# Mutations in a minibinder against MsrB

The target is peptide methionine sulfoxide reductase MsrB from *Escherichia fergusonii*.

Target sequence: MANKPSVDDLKENLSEMQFYVTQKHGTEPPYTGRLLHNKRDGVYRCLVCDTPLFNSQSKYDSGCGWPSFYEPVNENSIRYLTDLSHGMERIEIRCGHCDAHLGHVFPDGPQPTGERYCVNSASLSFTDEKSGDQIKG

Starting binder sequence: DDDAFIDAVLEDDESIGKVPGKFHEAKYGADMKLFSKFMIKLIDKYVGDAFDYVWWLVDNFGEYHKKELEELAKKLEKNHPKVAKLLKKLLKAN

A model of the two together, with the target as the first chain:
Amino acid sequence: MANKPSVDDLKENLSEMQFYVTQKHGTEPPYTGRLLHNKRDGVYRCLVCDTPLFNSQSKYDSGCGWPSFYEPVNENSIRYLTDLSHGMERIEIRCGHCDAHLGHVFPDGPQPTGERYCVNSASLSFTDEKSGDQIKG
Amino acid sequence: DDDAFIDAVLEDDESIGKVPGKFHEAKYGADMKLFSKFMIKLIDKYVGDAFDYVWWLVDNFGEYHKKELEELAKKLEKNHPKVAKLLKKLLKAN
Repeated sequence: MANKPSVDDLKENLSEMQFYVTQKHGTEPPYTGRLLHNKRDGVYRCLVCDTPLFNSQSKYDSGCGWPSFYEPVNENSIRYLTDLSHGMERIEIRCGHCDAHLGHVFPDGPQPTGERYCVNSASLSFTDEKSGDQIKG
Repeated sequence: DDDAFIDAVLEDDESIGKVPGKFHEAKYGADMKLFSKFMIKLIDKYVGDAFDYVWWLVDNFGEYHKKELEELAKKLEKNHPKVAKLLKKLLKAN
């Protein structure tokens, strides 16, 4: 089990956008994410704690300007919170291990789940299945 | 010309993020006239995603640029009334 990094380690090792998203619950601007158009086979992990969150098999092109997935690797990987900001309900998603903010989940996704996990690229790292190469979002 | 610049950015999938990225960085000092023109054209091109753009707008600009976003909602009423309605609703909750 990997140790959770300290806040000082996160400030030193994360870009301003990555820190804004994961620690300040921000949303990256649309179409800016490094992983948005990634089509490689592999695993999307929490950028902060390296926990697997989504498999490339569940990633799809929603066209919305953010990475979209129809399901996580398992339900314990994701923590779900009611978000009542701006007077309307959304469901925030966070890493289930380290509580880093990921984005939101919506009920407008494709089959089989009908769900759309709308995830900030800046909250993820990707491990390529074939090469083992890692790409941070 | 603003329109020509925006059209060029929207024609290249690799360029679309340059405008939202610059306005995120400028936050309080953003040129909201240019940004509103860009958002209208983005919504025109990708109408199916417009609700996600509205959430991003309010999350990032709703507190500091509320008046400019209200003006944007008015401009969206004719061609995108459901999008304008959502934007107005979220802004009133601020």

All structures here are modeled, and every effect on binding is a prediction drawn from them rather than a measurement.

## 1. G17V

The G17V design is far inferior to the starting binder by the score. G17, in binder helix 2, just grazes target P30, Y31 and T32. With valine there, the binder cannot be placed on the target with confidence, so its new contacts are unknown. A branched side chain probably needs more room than this close approach allows. The starting binder remains the parent.

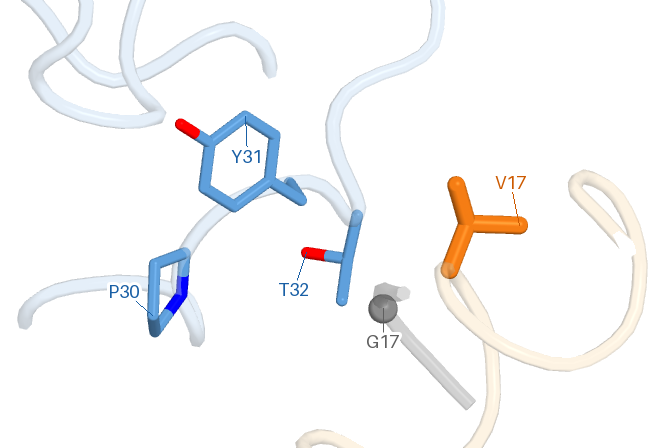
G17V beside target P30, Y31 and T32, with the old residue in gray, the new one in orange and the target's residues in blue. Throughout, dashed lines are the polar contacts of just the one model drawn; the discussion ignores those that don't recur across predictions.

## 2. G21E, Y53S and W55D

Together, G21E, Y53S and W55D give a design that scores as greatly inferior, and the parent stands. In the parent's helix 4, Y53 hydrogen-bonds to target Y31 and rests against Y31 and W66, while W55 lies against target H86, M88 and R90. G21, in helix 2, only brushes target P29 and T32. The mutant has no reliable modeled pose. Trading two aromatic rings for small polar groups plausibly removes much of the packing, though the three effects cannot be separated.

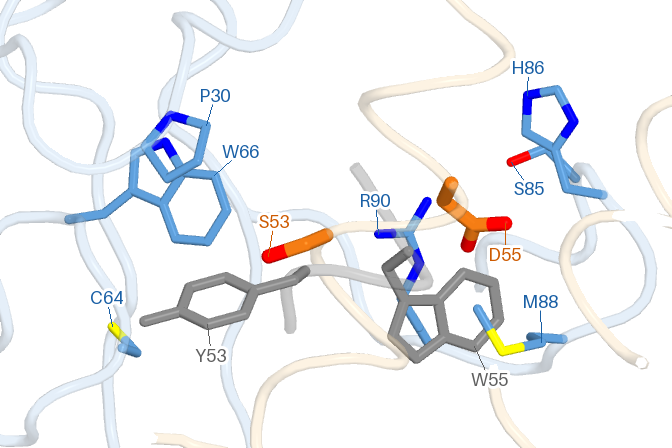
W55D and Y53S among target P30, C64, W66, H86, M88 and R90.

## 3. P20L

P20L makes the design far superior by the score, and it becomes the parent. Both proline and leucine at this helix 2 position contact target P30. Elsewhere, binder D13 gains packing against target Y31 and a hydrogen bond to target H37. Leucine supplies the backbone NH that proline lacks, so it may let the helix form more regularly and seat better while keeping a nonpolar contact.

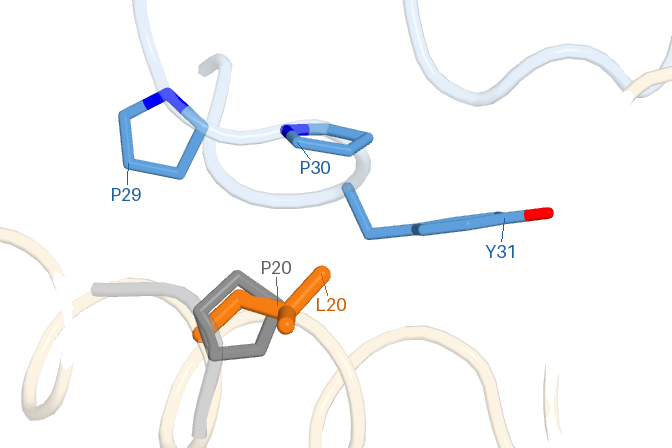
P20L next to target P29, P30 and Y31.

## 4. D49G

With D49G, the design is superior to the parent by the score, and the mutation is carried forward. The aspartate in helix 4 presses against target C64, whereas glycine only skims G63 and C64. Less contact can be helpful: a carboxylate held against this uncharged loop may give up water without finding a compensating partner.

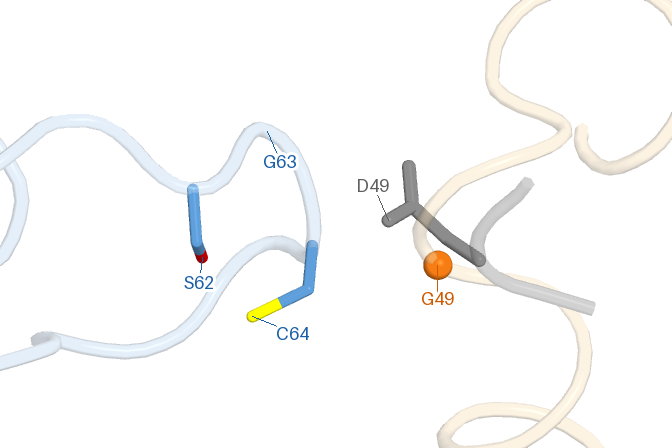
D49G alongside target S62, G63 and C64.

## 5. I16P, K89R and A93D

The combination of I16P, K89R and A93D is inferior by the score and is set aside. In helix 5, R89 keeps the lysine's contact with target M88 and adds a hydrogen bond to the G87 backbone, while D93 touches target G87 as well as H86. In helix 2, P16 loses the isoleucine's packing against target Y31, and binder D13 loses its contacts with Y31 and H37. Proline may distort that helix enough to outweigh the added contacts, but its effect is not isolated.

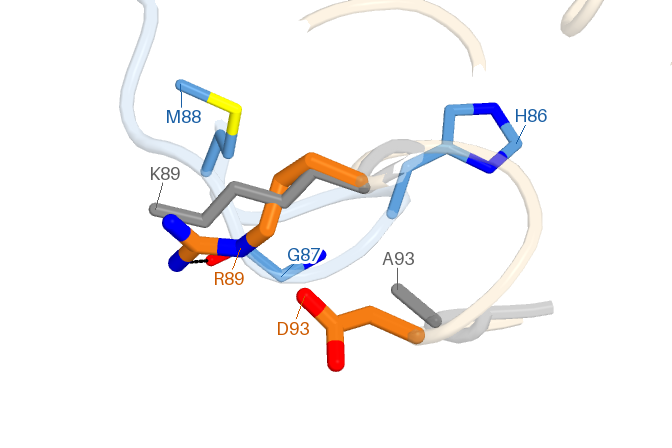
K89R and A93D near target H86, G87 and M88.

## 6. L90H

L90H yields a design inferior to the parent by the score, so leucine stays. Both side chains reach from helix 5 to target H86 and M88, and histidine adds a hydrogen bond to the H86 backbone. That bond apparently fails to repay the cost of putting a polar ring where a hydrophobic, helix-favoring residue sat.

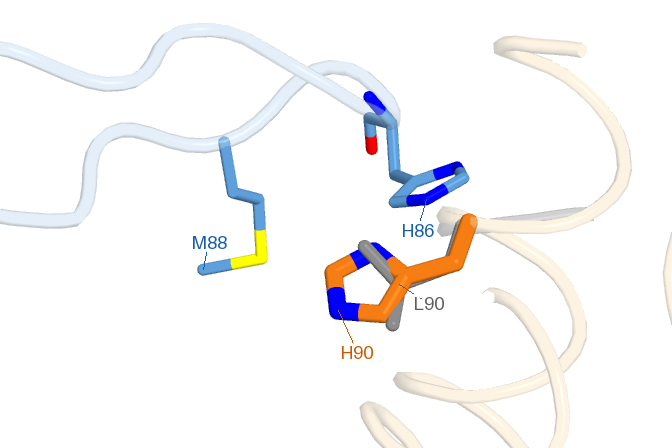
L90H with target H86 and M88.

## 7. W56N

The W56N design is inferior by a wide margin in the score and is dropped. W56, in helix 4, spreads across target T27, P29, P30 and W66 and hydrogen-bonds to the T27 backbone. Asparagine bonds to the target E28 backbone instead, but packs only against W66. A replacement hydrogen bond seems a poor substitute for the broad indole surface facing the two prolines.

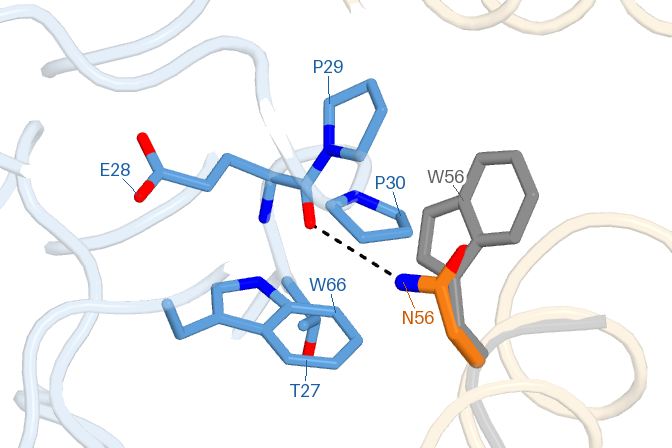
W56N amid target T27, E28, P29, P30 and W66.

## 8. Y46K, G48E and D59E

Y46K, G48E and D59E produce a design that is superior by the score, and all three pass into the parent. In a binder loop, K46 lies against target Y31, which the tyrosine only grazed. In helix 4, E48 lightly touches target S62, G63 and C64, where glycine had no consistent contact.

Farther along that helix, D59 had a hydrogen bond to target H86 and a salt bridge with R90. The longer E59 instead hydrogen-bonds to both the side chain and the backbone of target T27. Its reach may help secure that loop, although the gain belongs to the three mutations as a set.

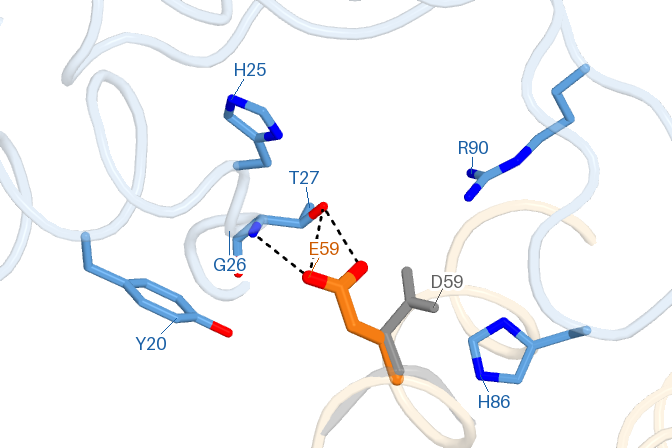
D59E with target Y20, H25, G26, T27, H86 and R90.

## 9. L20V, G21F and K89L

A design carrying L20V, G21F and K89L is far inferior by the score, leaving the parent in place. In helix 2, V20 meets target P29 where leucine met P30, and F21 reaches target M17 where glycine brushed P29 and T32. In helix 5, L89 loses the lysine's contact with target M88. Binder Y53 also gives up the packing and backbone hydrogen bond it makes with target C64 in the parent. These scattered changes suggest a shifted binder, perhaps displaced by the bulky phenylalanine, though any of the mutations could contribute.

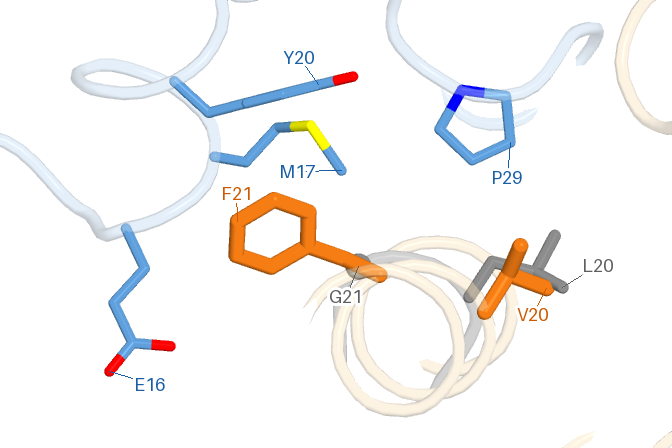
L20V and G21F near target E16, M17, Y20 and P29, with the old binder laid onto the new pose.

## 10. D52V

D52V leaves the design inferior by the score and is not retained. Valine preserves this helix 4 position's packing against target W66 but cannot form the aspartate's salt bridge with target R116. Binder E59 gains a hydrogen bond to target Y20, yet the lost charge pair appears to matter more.

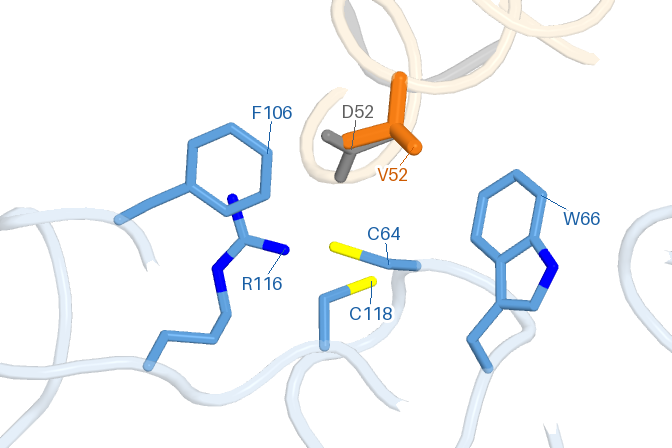
D52V among target C64, W66, F106 and R116.

## 11. V58S

The V58S design is about level with the parent by the score, and the parent is kept. Valine in helix 4 rests against target H86, whereas serine makes no lasting target contact. Binder L90 also loses its packing against target M88. These contacts seem to contribute little, or their loss is offset in a way the contacts do not reveal.

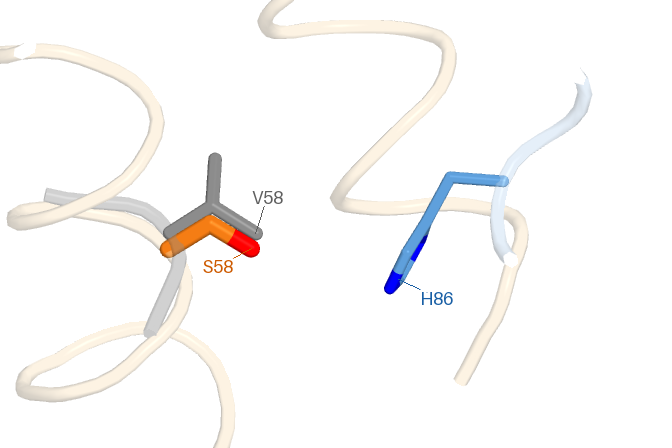
V58S beside target H86.

## 12. G17D, H24Y and E59D

Combining G17D, H24Y and E59D makes the design greatly inferior by the score, and none is adopted. In helix 2, D17 presses against target Y31 and T32, which glycine only skimmed, and Y24 adds target M17 to the histidine's contact with P29. D59 trades the bonds to target T27 for its earlier partners, H86 and R90, while binder W56 gains a hydrogen bond to the target E28 backbone. The added contacts do not explain the decline. Given G17V, crowding at position 17 is a reasonable suspect.

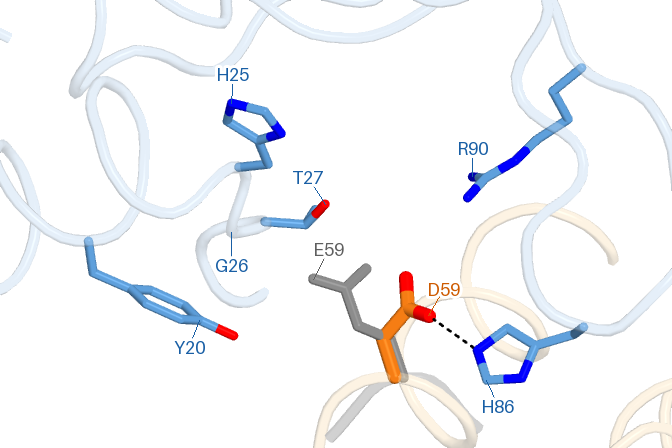
E59D shown with target Y20, T27, H86 and R90.

## 13. G17N

On its own, G17N is far inferior by the score, so glycine remains. Asparagine turns the glancing approach of helix 2 into direct packing against target Y31 and T32. Nonpolar, acidic and neutral polar replacements have now all appeared in much poorer designs, which points to size rather than polarity as the likely difficulty.

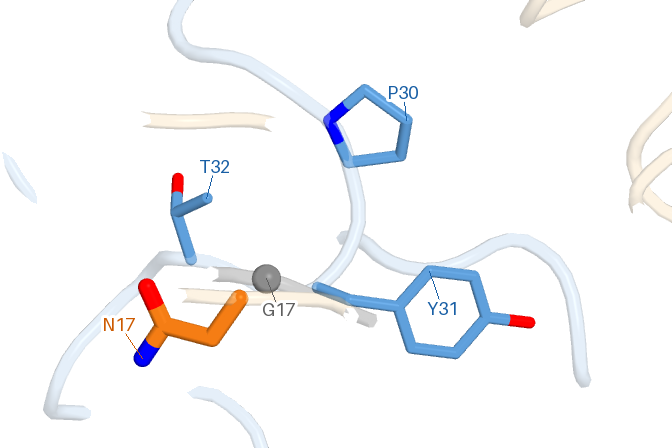
G17N next to target P30, Y31 and T32.

## 14. D13E

By the score, D13E is essentially equivalent to the parent, which keeps its aspartate. Glutamate at this helix 2 position preserves the packing against target Y31 and the hydrogen bond to H37. It no longer packs against H37, while binder H24 gains contact with target Y20. Either length of acidic side chain seems able to serve here.

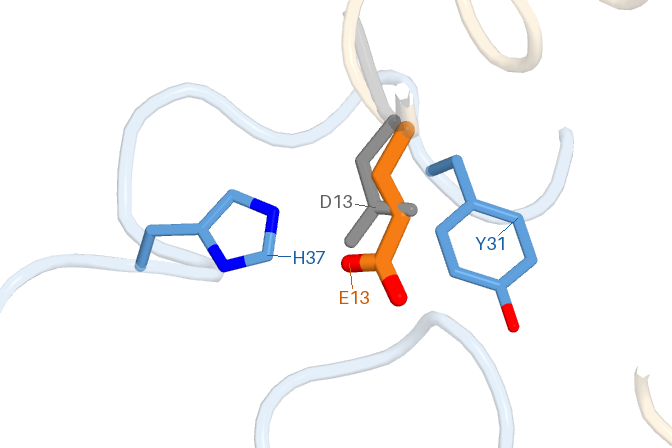
D13E with target Y31 and H37.

## 15. W56E

W56E gives an inferior design by the score, and tryptophan is retained. Glutamate still reaches from helix 4 to target T27, P30 and W66, but loses the P29 contact and the hydrogen bond to the T27 backbone. A new salt bridge between binder K27 and target E16 does not make up the difference. The packing that survives may explain why the penalty is smaller than with asparagine.

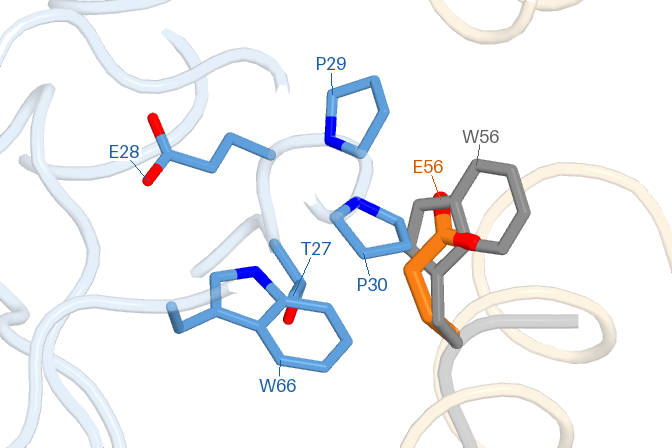
W56E among target T27, E28, P29, P30 and W66.

## 16. K46V, Y53D and L86H

With K46V, Y53D and L86H, the design is far inferior by the score and does not replace the parent. Y53, in helix 4, nestles against target P30, Y31, C64 and W66 and hydrogen-bonds to Y31 and the C64 backbone, but aspartate scarcely reaches these residues. In the binder loop, V46 keeps only a trace of the lysine's contact with target Y31. Histidine at binder position 86, in helix 5, meets target M88 as leucine did. Loss of the tyrosine is the likeliest cause, although no design tests it alone.

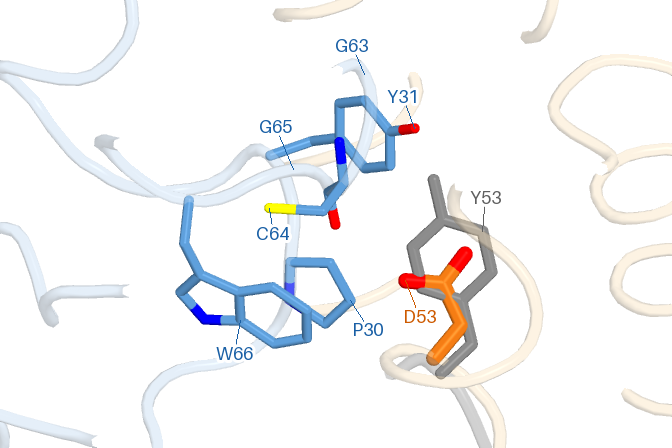
Y53D beside target P30, Y31, C64 and W66.

## What the target asks of a binder

The best design overall is design 8, which carries P20L, Y46K, G48E, D49G and D59E. It is far superior to the starting binder by the score, and its interface is predicted with confidence.

Final binder sequence: DDDAFIDAVLEDDESIGKVLGKFHEAKYGADMKLFSKFMIKLIDKKVEGAFDYVWWLVENFGEYHKKELEELAKKLEKNHPKVAKLLKKLLKAN

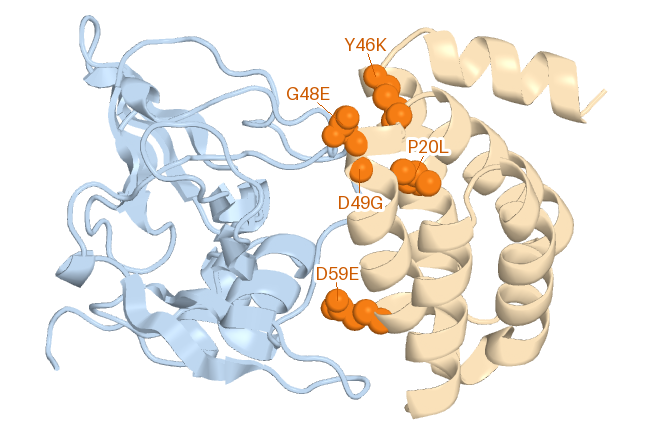
The whole final complex, with the target in pale blue, the binder in pale orange and the side chains that differ from the start as orange spheres.

The predictions favor an aromatic core on binder helix 4. W56 covers target T27, P29, P30 and W66 and has the most direct support. Y53, against target Y31, C64 and W66, and W55, against target H86, M88 and R90, also appear important, though they were changed only alongside other residues. Around this core, the preferred design has an acid at 52 to pair with target R116 and glycine rather than aspartate at 49. K46, E48 and E59 are favored as a group.

On helix 2, the predictions favor glycine at 17 and leucine at 20, and they accept either acid at 13 as a partner for target H37. On helix 5, nonpolar leucine is preferred to histidine at 90, near target M88. The changes to avoid are a side chain at 17, proline in helix 2, loss of the charge at 52 and small polar replacements for the aromatic residues, even when the model shows a new hydrogen bond in return.